# Refining an antibody against a sorting domain: a worked example

The target is the Por secretion system C-terminal sorting domain-containing protein from Chryseolinea, which may be shown here as a single domain. Domains of this family mark proteins for export through a bacterial secretion system.

Target sequence: MKPVIYPNPADEFIRIDNSNLCINLYTALGHEVPIVVTPRSDGQYMQVRHLPEGMYFIRTNDHENIALQKVIVLHDR

The binder is an antibody Fv, with a heavy-chain (HC) and a light-chain (LC) variable domain. Residues are numbered sequentially along each chain.

Starting design: VH: QVQLQQSGAELSKPGASVKMSCKASGYNFAVHFMHWIKQRPGQGLEWIGYIIAEIDFTEYNQNFKDKATLTADKSSSTAYMELSSLTSEDSAVYYCARLDPKDDYWGQGTTLTVSS VL: DIQLTQSPSSLAVSAGDNVTMSCKSSQSLYHSAIGQNMLAWYQQKPGQSPKLLIYWASTRQSGVPDRFTGSGSGTDFTLTISRVQVEDLAIYYCHQSYSKMTFGGGTKLEIK

Predicted complex (target, then binder):
């Protein structure tokens, strides 16, 4: 089971619907990126405004399941 | 205990195709990058591309887009590379590798010889 | 694509010498999201697979002797091996993982 993430492409943030997940972000070549994640009542919000544009992979882990999802960061909006 | 075990040496003729394998153990194969690297005798290393089995995602070096095809089987934790339209320039050792930022894991290499 | 140019292509030294080799990149390897230079050094001994020595330009991999020192940033990088030992006979490759992956042409180290 993998959480819903949006928007994709993302400019300022990525929302992750499940608030009980460990979240990691990786570049297109698998390098872990330092992230800031803010919990809110409707999910977790990852800041991406500062990231170079491109493809990234989000890994989510609830200690039973690991999911990996592709996301695009795009800032010219 | 990460281990990458590659298939055995191959002898092929020009114009044929060959498919080699890389069996992974000791980690969650499907969610990690599996890279392939070519090394011709007496020459350096060339990155071919990678595959992420969980999402069936591949990325290729432009020079290999028409030469190599990367696939994977999650159930057997095995990555595959097929090389097509073989020439003598394809004679090389081919490595599979998991290349983490802080760690590297390499297969033992598969030697391909293409001879007329 | 990012090109990596290594020099010299080969060198021969006596055991106990210090050696320095260079890797130059066609573009900066500093990745602002990671805060690191995406340059690594690999050692390949005869008949063996490559082995990571240094990542992020200057951080030694676990188990790598402190006589191996990486330095540099941006486009210019250096590997220094102090008090070279016979076991250091290898080809040394720089490698970038900023955008796709590329390897330098290698520097072959021989012991006289």
């Amino acid at each position: 089971m993998k959480p819903v993430i949006y928007p994709n492409p993302a400019d300022e943030f990525i929302r992750i619907d499940n608030s009980n997940l460990c979240i990691n972000l990786y570049t297109a070549l698998g390098h872990e990126v330092p992230i800031v994640v803010t919990p809110r009542s409707d999910g977790q919000y990852m800041q991406v405004r500062h990231l170079p544009e491109g493809m990234y992979f989000i890994r989510t882990n609830d200690h039973e399941n690991i999911a990996l999802q592709k996301v695009i960061v795009l800032h010219d909006r | 205990q990460v281990q990458l075990q590659q298939s055995g040496a191959e002898l092929s003729k020009p114009g044929a195709s060959v498919k080699m394998s890389c069996k992974a153990s000791g980690y969650n194969f499907a969610v990690h990058f599996m890279h392939w690297i070519k090394q011709r005798p007496g020459q350096g290393l060339e990155w071919i591309g990678y595959i992420i089995a969980e999402i069936d995602f591949t990325e290729y070096n432009q020079n290999f887009k028409d030469k190599a095809t990367l696939t994977a089987d999650k159930s057997s934790s095995t990555a595959y590379m097929e090389l097509s339209s073989l020439t003598s320039e394809d004679s090389a050792v081919y490595y599979c590798a998991r290349l983490d930022p802080k760690d590297d894991y390499w297969g033992q290499g598969t030697t391909l010889t293409v001879s007329s | 694509d990012i090109q990596l140019t290594q020099s010299p292509s080969s060198l021969a030294v006596s055991a106990g010498d210090n050696v320095t080799m260079s890797c130059k990149s066609s573009q900066s390897l500093y990745h602002s999201a990671i805060g690191q230079n995406m340059l690594a050094w690999y050692q390949q001994k005869p008949g063996q697979s490559p082995k990571l020595l240094i990542y992020w330009a200057s951080t030694r991999q676990s188990g790598v002797p402190d006589r191996f020192t990486g330095s540099g940033s941006g486009t210019d990088f250096t590997l220094t091996i102090s008090r070279v030992q016979v076991e250091d006979l290898a080809i040394y490759y720089c490698h970038q993982s900023y955008s796709k992956m590329t390897f330098g042409g290698g520097t072959k180290l021989e012991i006289k």

Two kinds of target surface met this antibody. One was a loop, A28 to H31, which offered exposed backbone, the greasy side chain of L29 and the imidazole of H31. The other was a strand surface containing M55, F57 and K70. HC F33 lay across A28, L29, G30 and F57, while HC Y50 hydrogen-bonded to the backbone of A28 and rested on L29. HC I52, I55 and F57 covered target F57, and HC F57 also reached M55 and K70. HC P101 touched H31. From the light chain, A33 met P52, I34 met T27 and H31, M38 met H31, and M101 met L29. LC S97 hydrogen-bonded to H31 through both its backbone and its side chain.

No experiment has checked any of what follows: the structures and the outcomes alike are computed predictions. Each variant was compared with the incumbent, the best design up to that point.

## 1. HC F57Q

The mutation F57Q, in CDR-H2, was predicted to weaken binding, so the starting design remained the incumbent. F57 had packed against target M55, F57 and K70. Q57 kept target F57 and formed a hydrogen bond to K70, but lost M55. HC V31 gained a contact with I66. The likely reason is polarity: glutamine suits a largely nonpolar patch less well than an aromatic ring, even with a new hydrogen bond.

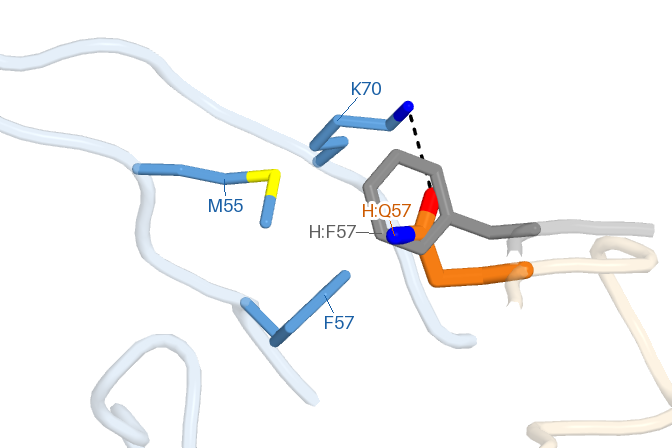
Close-up of HC F57Q with target M55, F57 and K70; the old side chain is gray, the new one orange and the target's residues blue. Throughout, dashed lines are the polar contacts of just the one model drawn; some don't hold up in repeat predictions, and the text doesn't count them.

## 2. HC Y50W

Y50W, also in CDR-H2, was predicted to weaken binding severely, and the incumbent stood. Y50 had joined a hydrogen bond to the backbone of A28 with packing on L29. With W50, the model settled on no reliable placement of the antibody, so there were no new contacts to interpret. Tryptophan's greater bulk may be poorly accommodated here.

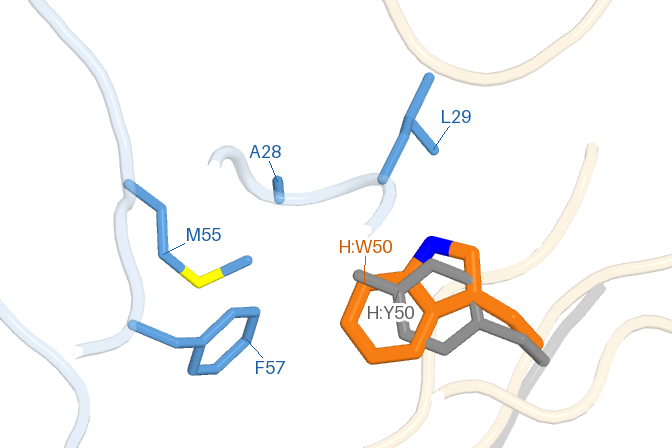
Close-up of HC Y50W with target A28, L29, M55 and F57.

## 3. LC Y98H

This CDR-L3 mutation was predicted to leave binding about the same, and the incumbent was kept. Y98 had only grazed L29, and H98 did likewise. Around it, LC A33 and I34 both gained contact with target V33, while LC S97 lost its packing on H31. A side chain at the margin of the interface probably has little to lose when it changes.

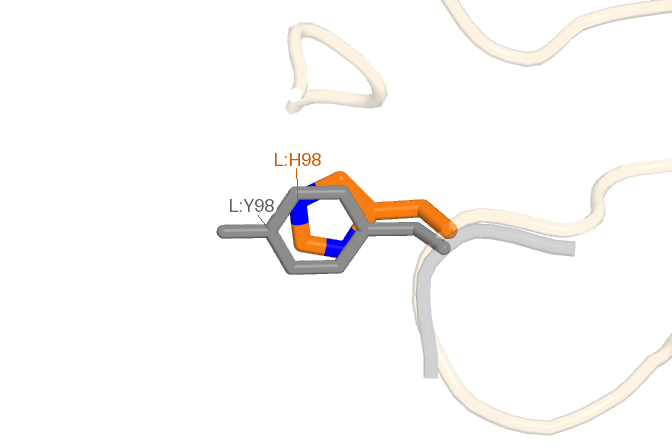
Close-up of LC Y98H, where no target residue is close enough to be drawn.

## 4. LC A33V + M38R + Y98I

Together, these two CDR-L1 mutations and one CDR-L3 mutation were predicted to weaken binding drastically; the incumbent did not change. A33 had touched P52, M38 had packed on H31, and Y98 had skimmed L29. The model found no dependable pose for the triple variant, so its contacts cannot explain the loss. Putting a positive charge in place of the nonpolar M38 is one plausible cause, but the three mutations were not separated.

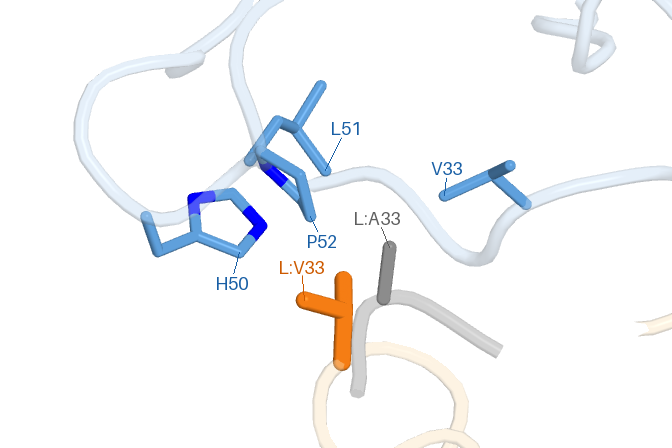
Close-up of LC A33V with target V33, H50, L51 and P52.

## 5. LC I34V

I34V, in CDR-L1, was predicted to strengthen binding, and this variant became the incumbent. I34 had packed on T27 and H31; the shorter V34 kept H31 and gave up T27. Neighboring LC A33 gained a contact with target V33. The smaller side chain may have let this part of the light chain sit better, though the contact changes are too modest to settle the matter.

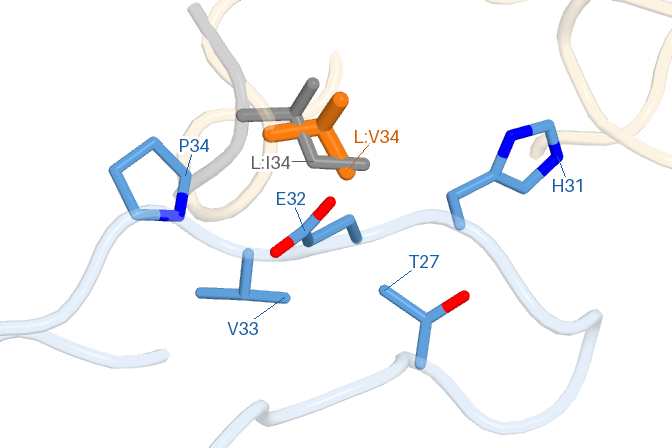
Close-up of LC I34V with target T27, H31, E32, V33 and P34.

## 6. HC Y50V

On the new incumbent, Y50V was predicted to weaken binding and was not carried forward. V50 lost the hydrogen bond to the backbone of A28 and only grazed L29. There were compensations: HC V31 met I66, HC H32 hydrogen-bonded to R59, and HC W47 packed on L29. Against these, LC V34 lost H31 and LC M101 lost L29. Valine is small and has no polar group in its side chain, so it could replace neither half of tyrosine's role.

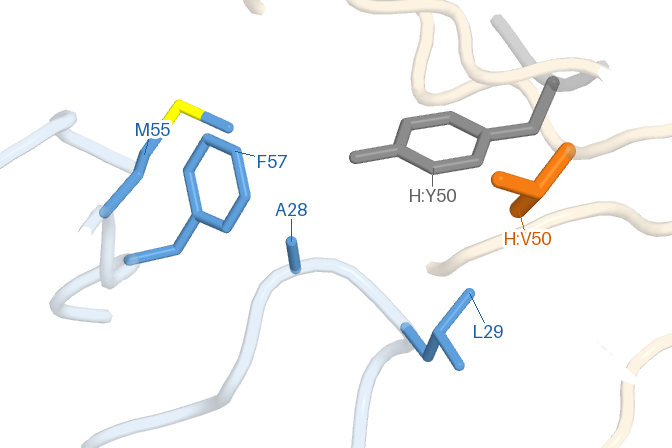
Close-up of HC Y50V with target A28, L29, M55 and F57.

## 7. HC Y50W

The tryptophan mutation was tried again, now alongside LC V34. It was once more predicted to weaken binding severely, leaving the incumbent in place. Y50 still supplied the hydrogen bond to A28's backbone and the packing on L29, and W50 again gave no trustworthy pose. The repeat suggests that the problem lies with tryptophan at this position rather than with the residue at LC 34.

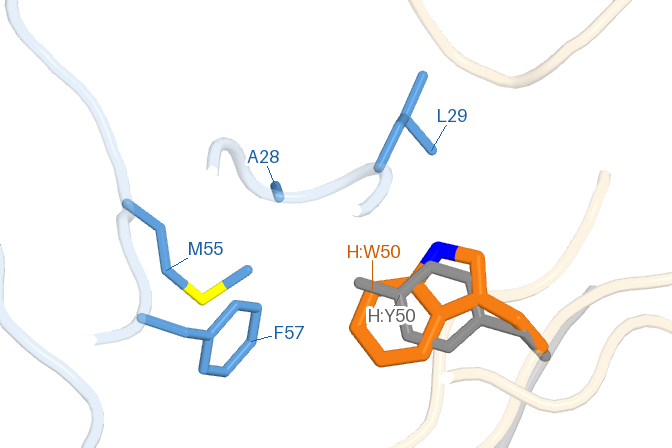
Close-up of HC Y50W, in the background carrying LC V34, with target A28, L29, M55 and F57.

## 8. HC I52T

I52T, in CDR-H2, was predicted to weaken binding, so the incumbent held. I52 had packed on target F57. T52 touched both F57 and L68, and HC V31 and E54 also gained contacts on this side of the target. Elsewhere, HC F33 lost A28 and LC V34 lost H31. More contacts did not mean a better prediction: threonine is more polar than isoleucine, and probably a poorer partner for F57 and L68.

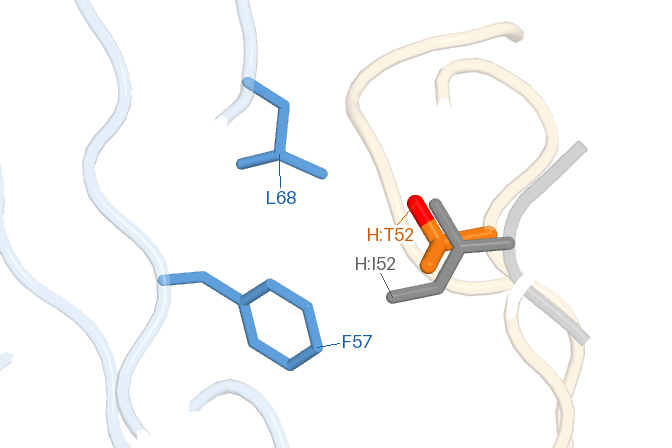
Close-up of HC I52T with target F57 and L68.

## 9. HC Y50L + HC I52Y + LC S97D

This triple variant was predicted to weaken binding very strongly, and the incumbent stayed. It altered the Y50 anchor on A28 and L29, the I52 contact with F57, and the S97 hydrogen bond to H31. No convincing pose emerged, so the damage cannot be assigned to any one mutation. Leucine, like valine, lacks the polar group that Y50 used to reach A28's backbone, which may have contributed.

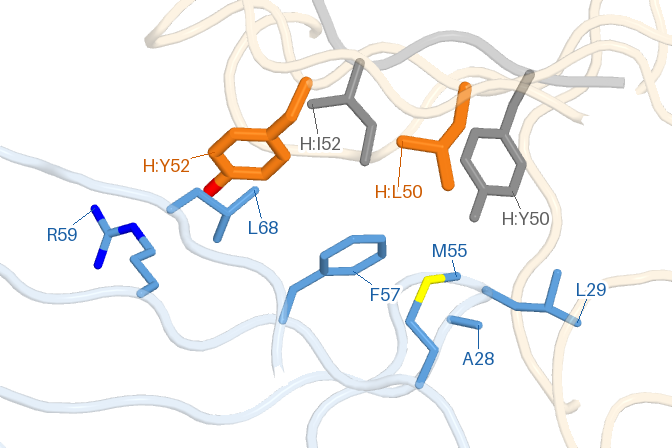
Close-up of HC Y50L and I52Y with target A28, L29, M55, F57, R59 and L68.

## 10. LC S99D

S99D, in CDR-L3, was predicted to make little difference, and the incumbent was retained. Both S99 and D99 did no more than brush L29. The one reported change elsewhere was a contact between HC V31 and I66. An added negative charge seems to be tolerated here, probably because the side chain is barely engaged.

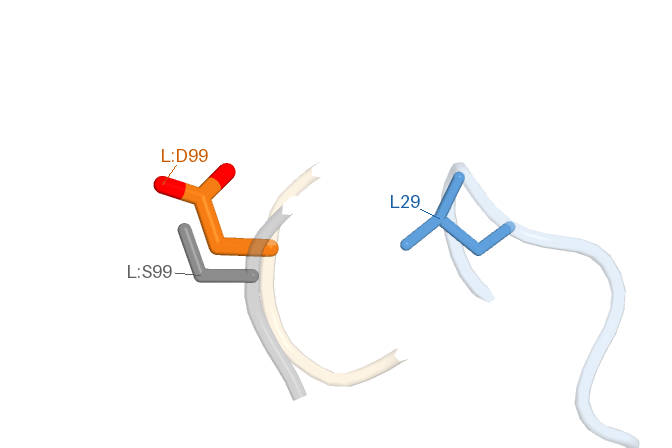
Close-up of LC S99D with target L29.

## 11. HC F33H

F33H, in CDR-H1, was predicted to strengthen binding and became the incumbent. F33 had packed on A28, L29, G30 and F57. H33 kept L29 and F57 and added a hydrogen bond to the backbone of A28. That bond came at a price, since HC Y50 lost its own hydrogen bond to the same backbone and LC S97 lost packing on H31. LC W56 gained a hydrogen bond to H31. Histidine is both aromatic and polar, which plausibly suits a spot where nonpolar side chains lie beside exposed backbone.

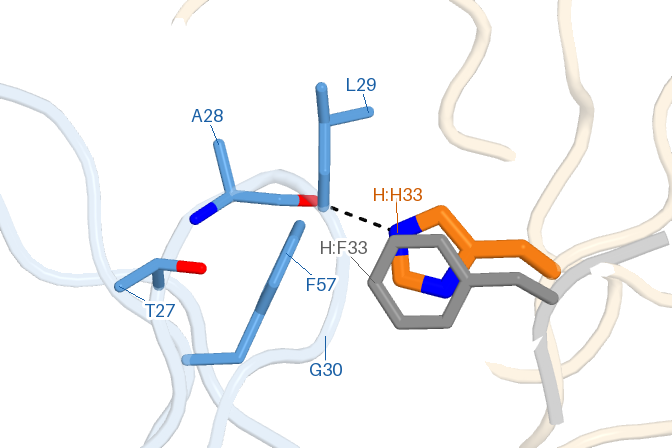
Close-up of HC F33H with target T27, A28, L29, G30 and F57.

## 12. LC S99G

With H33 in place, S99G was predicted to weaken binding, and the incumbent remained. S99 and G99 alike made only marginal contact with L29, so the direct contacts do not account for the result. The losses lay elsewhere: HC H33 no longer packed on L29, and LC W56 lost its hydrogen bond to H31. Why removing this small side chain should disturb them is unclear.

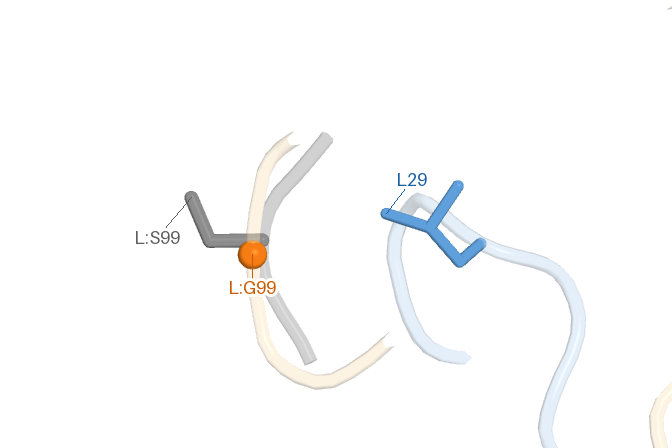
Close-up of LC S99G with target L29.

## 13. LC S99N

S99N was predicted to leave binding roughly unchanged, so the incumbent carried on. N99 touched L29 as lightly as S99 had, and no other contact was reported to change. Asparagine is larger than serine but also polar, and the position appears indifferent to that exchange.

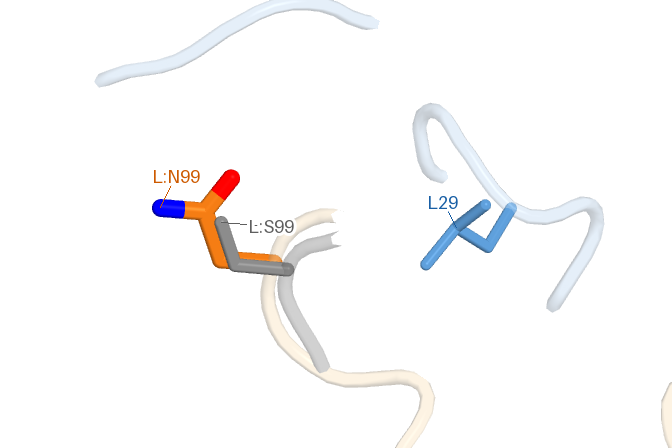
Close-up of LC S99N with target L29.

## 14. HC I55V

I55V, in CDR-H2, was predicted to have no clear effect, and the incumbent was kept. I55 had packed on target F57, whereas V55 packed on L68 and Q69. HC F57 also lost its contact with target F57. Valine is slightly smaller but still nonpolar, which may be why the prediction held level despite the shift.

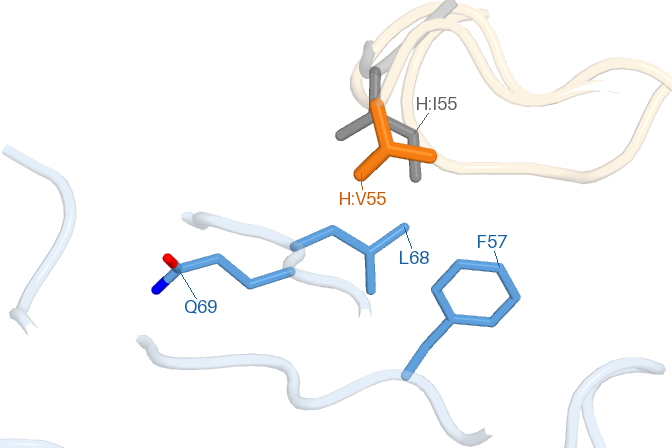
Close-up of HC I55V with target F57, L68 and Q69.

## 15. HC P101D + LC K100A + LC M101L

This trio, one mutation in CDR-H3 and two in CDR-L3, was predicted to strengthen binding and became the incumbent. P101 had packed on G30 and H31. D101 hydrogen-bonded to H31 and to the backbone of E32 while still packing on H31. LC A100 grazed L29 as K100 had, and L101 packed on L29 as M101 had. Elsewhere, HC V31 met I66 and HC H33 gained packing on G30 and a hydrogen bond to its backbone. In exchange, LC H31 lost T27 and P52, and LC V34 lost target H31. An acidic, polar side chain beside a histidine is a reasonable explanation, but the three mutations were never tested apart.

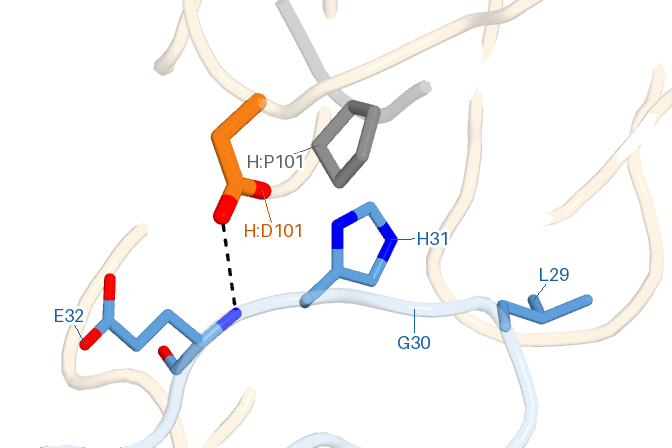
Close-up of HC P101D with target L29, G30, H31 and E32.

## 16. HC I55V

I55V was revisited in the new background and was again predicted to leave binding about level, so the incumbent stood. I55 now packed on F57 and L68; V55 kept only L68. As before, one modest nonpolar side chain seems able to stand in for the other.

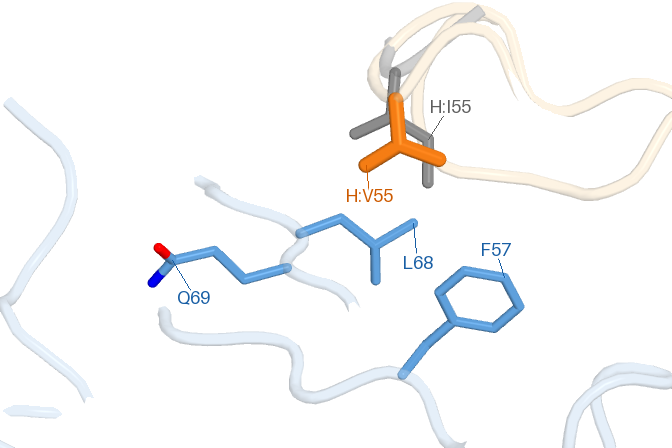
Close-up of HC I55V, in the background carrying HC D101, with target F57, L68 and Q69.

## 17. HC F57L + LC S32D + LC A33L

This combination was predicted to weaken binding severely, and the incumbent was unchanged. L57 still packed on M55 and F57. D32 had no steady contact, where S32 had grazed P52. L33 reached further than A33, adding L51 and Y56 to V33 and P52. Yet HC H33 lost its contacts with G30, and HC Y50 lost its packing on L29. These losses do not fully explain so large a drop, and no single mutation can be blamed.

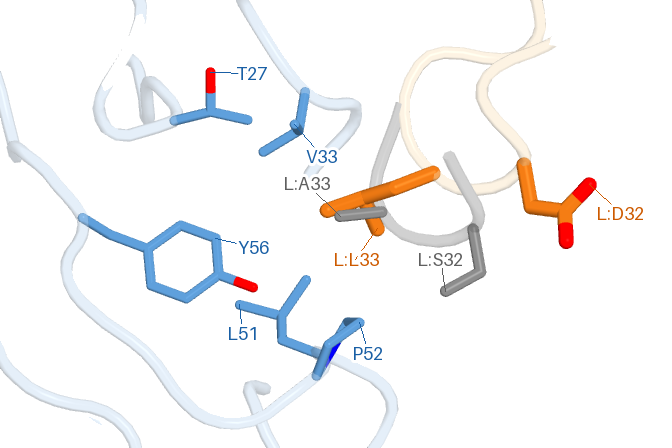
Close-up of LC A33L and S32D with target T27, V33, L51, P52 and Y56.

## The best design

The best design overall was the incumbent set by HC P101D + LC K100A + LC M101L, which also carried LC I34V and HC F33H. It was predicted to bind far more strongly than the starting design, with a confidently modelled interface.

Final sequence: VH: QVQLQQSGAELSKPGASVKMSCKASGYNFAVHHMHWIKQRPGQGLEWIGYIIAEIDFTEYNQNFKDKATLTADKSSSTAYMELSSLTSEDSAVYYCARLDDKDDYWGQGTTLTVSS VL: DIQLTQSPSSLAVSAGDNVTMSCKSSQSLYHSAVGQNMLAWYQQKPGQSPKLLIYWASTRQSGVPDRFTGSGSGTDFTLTISRVQVEDLAIYYCHQSYSALTFGGGTKLEIK

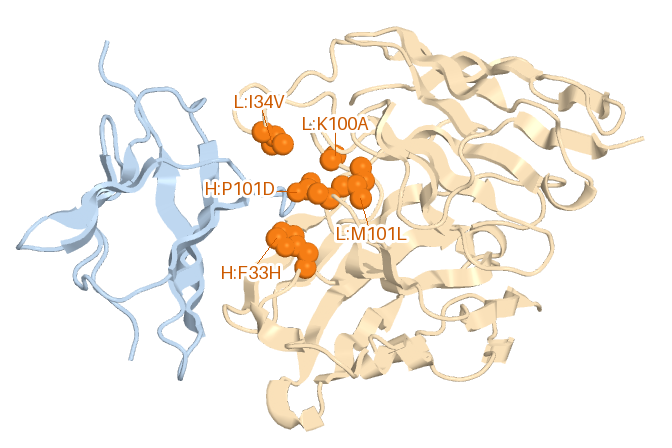
The whole final complex, with the target pale blue, the binder pale orange and the side chains that differ from the start shown as orange spheres.

## What this target wants from a binder

The predictions favor a binder that combines polar reach toward the A28–E32 loop with nonpolar cover over the neighboring strands.

At the loop, HC 50 is best left as tyrosine, which can pair with A28's backbone and pack on L29. Valine was predicted to be worse and tryptophan far worse in two backgrounds; leucine appeared only in a failing combination. HC 33 favors histidine over phenylalanine. Aspartate at HC 101 looks promising beside H31 and E32, but its benefit was never separated from that of LC A100 and L101.

On the strands, HC 52 and 57 favor nonpolar side chains: I52T and F57Q were both predicted to weaken binding. HC 55 accepts isoleucine or valine. Leucine at HC 57 remains unresolved, having been tried only alongside other mutations.

On the light chain, valine is favored over isoleucine at position 34. Position 98 tolerated histidine, and position 99 tolerated aspartate and asparagine, though not glycine. Caution is sensible with bulkier residues at LC 33, a positive charge at LC 38, and acidic residues at LC 32 or 97. Each appeared only in a combination predicted to fail, so these are warnings rather than established rules.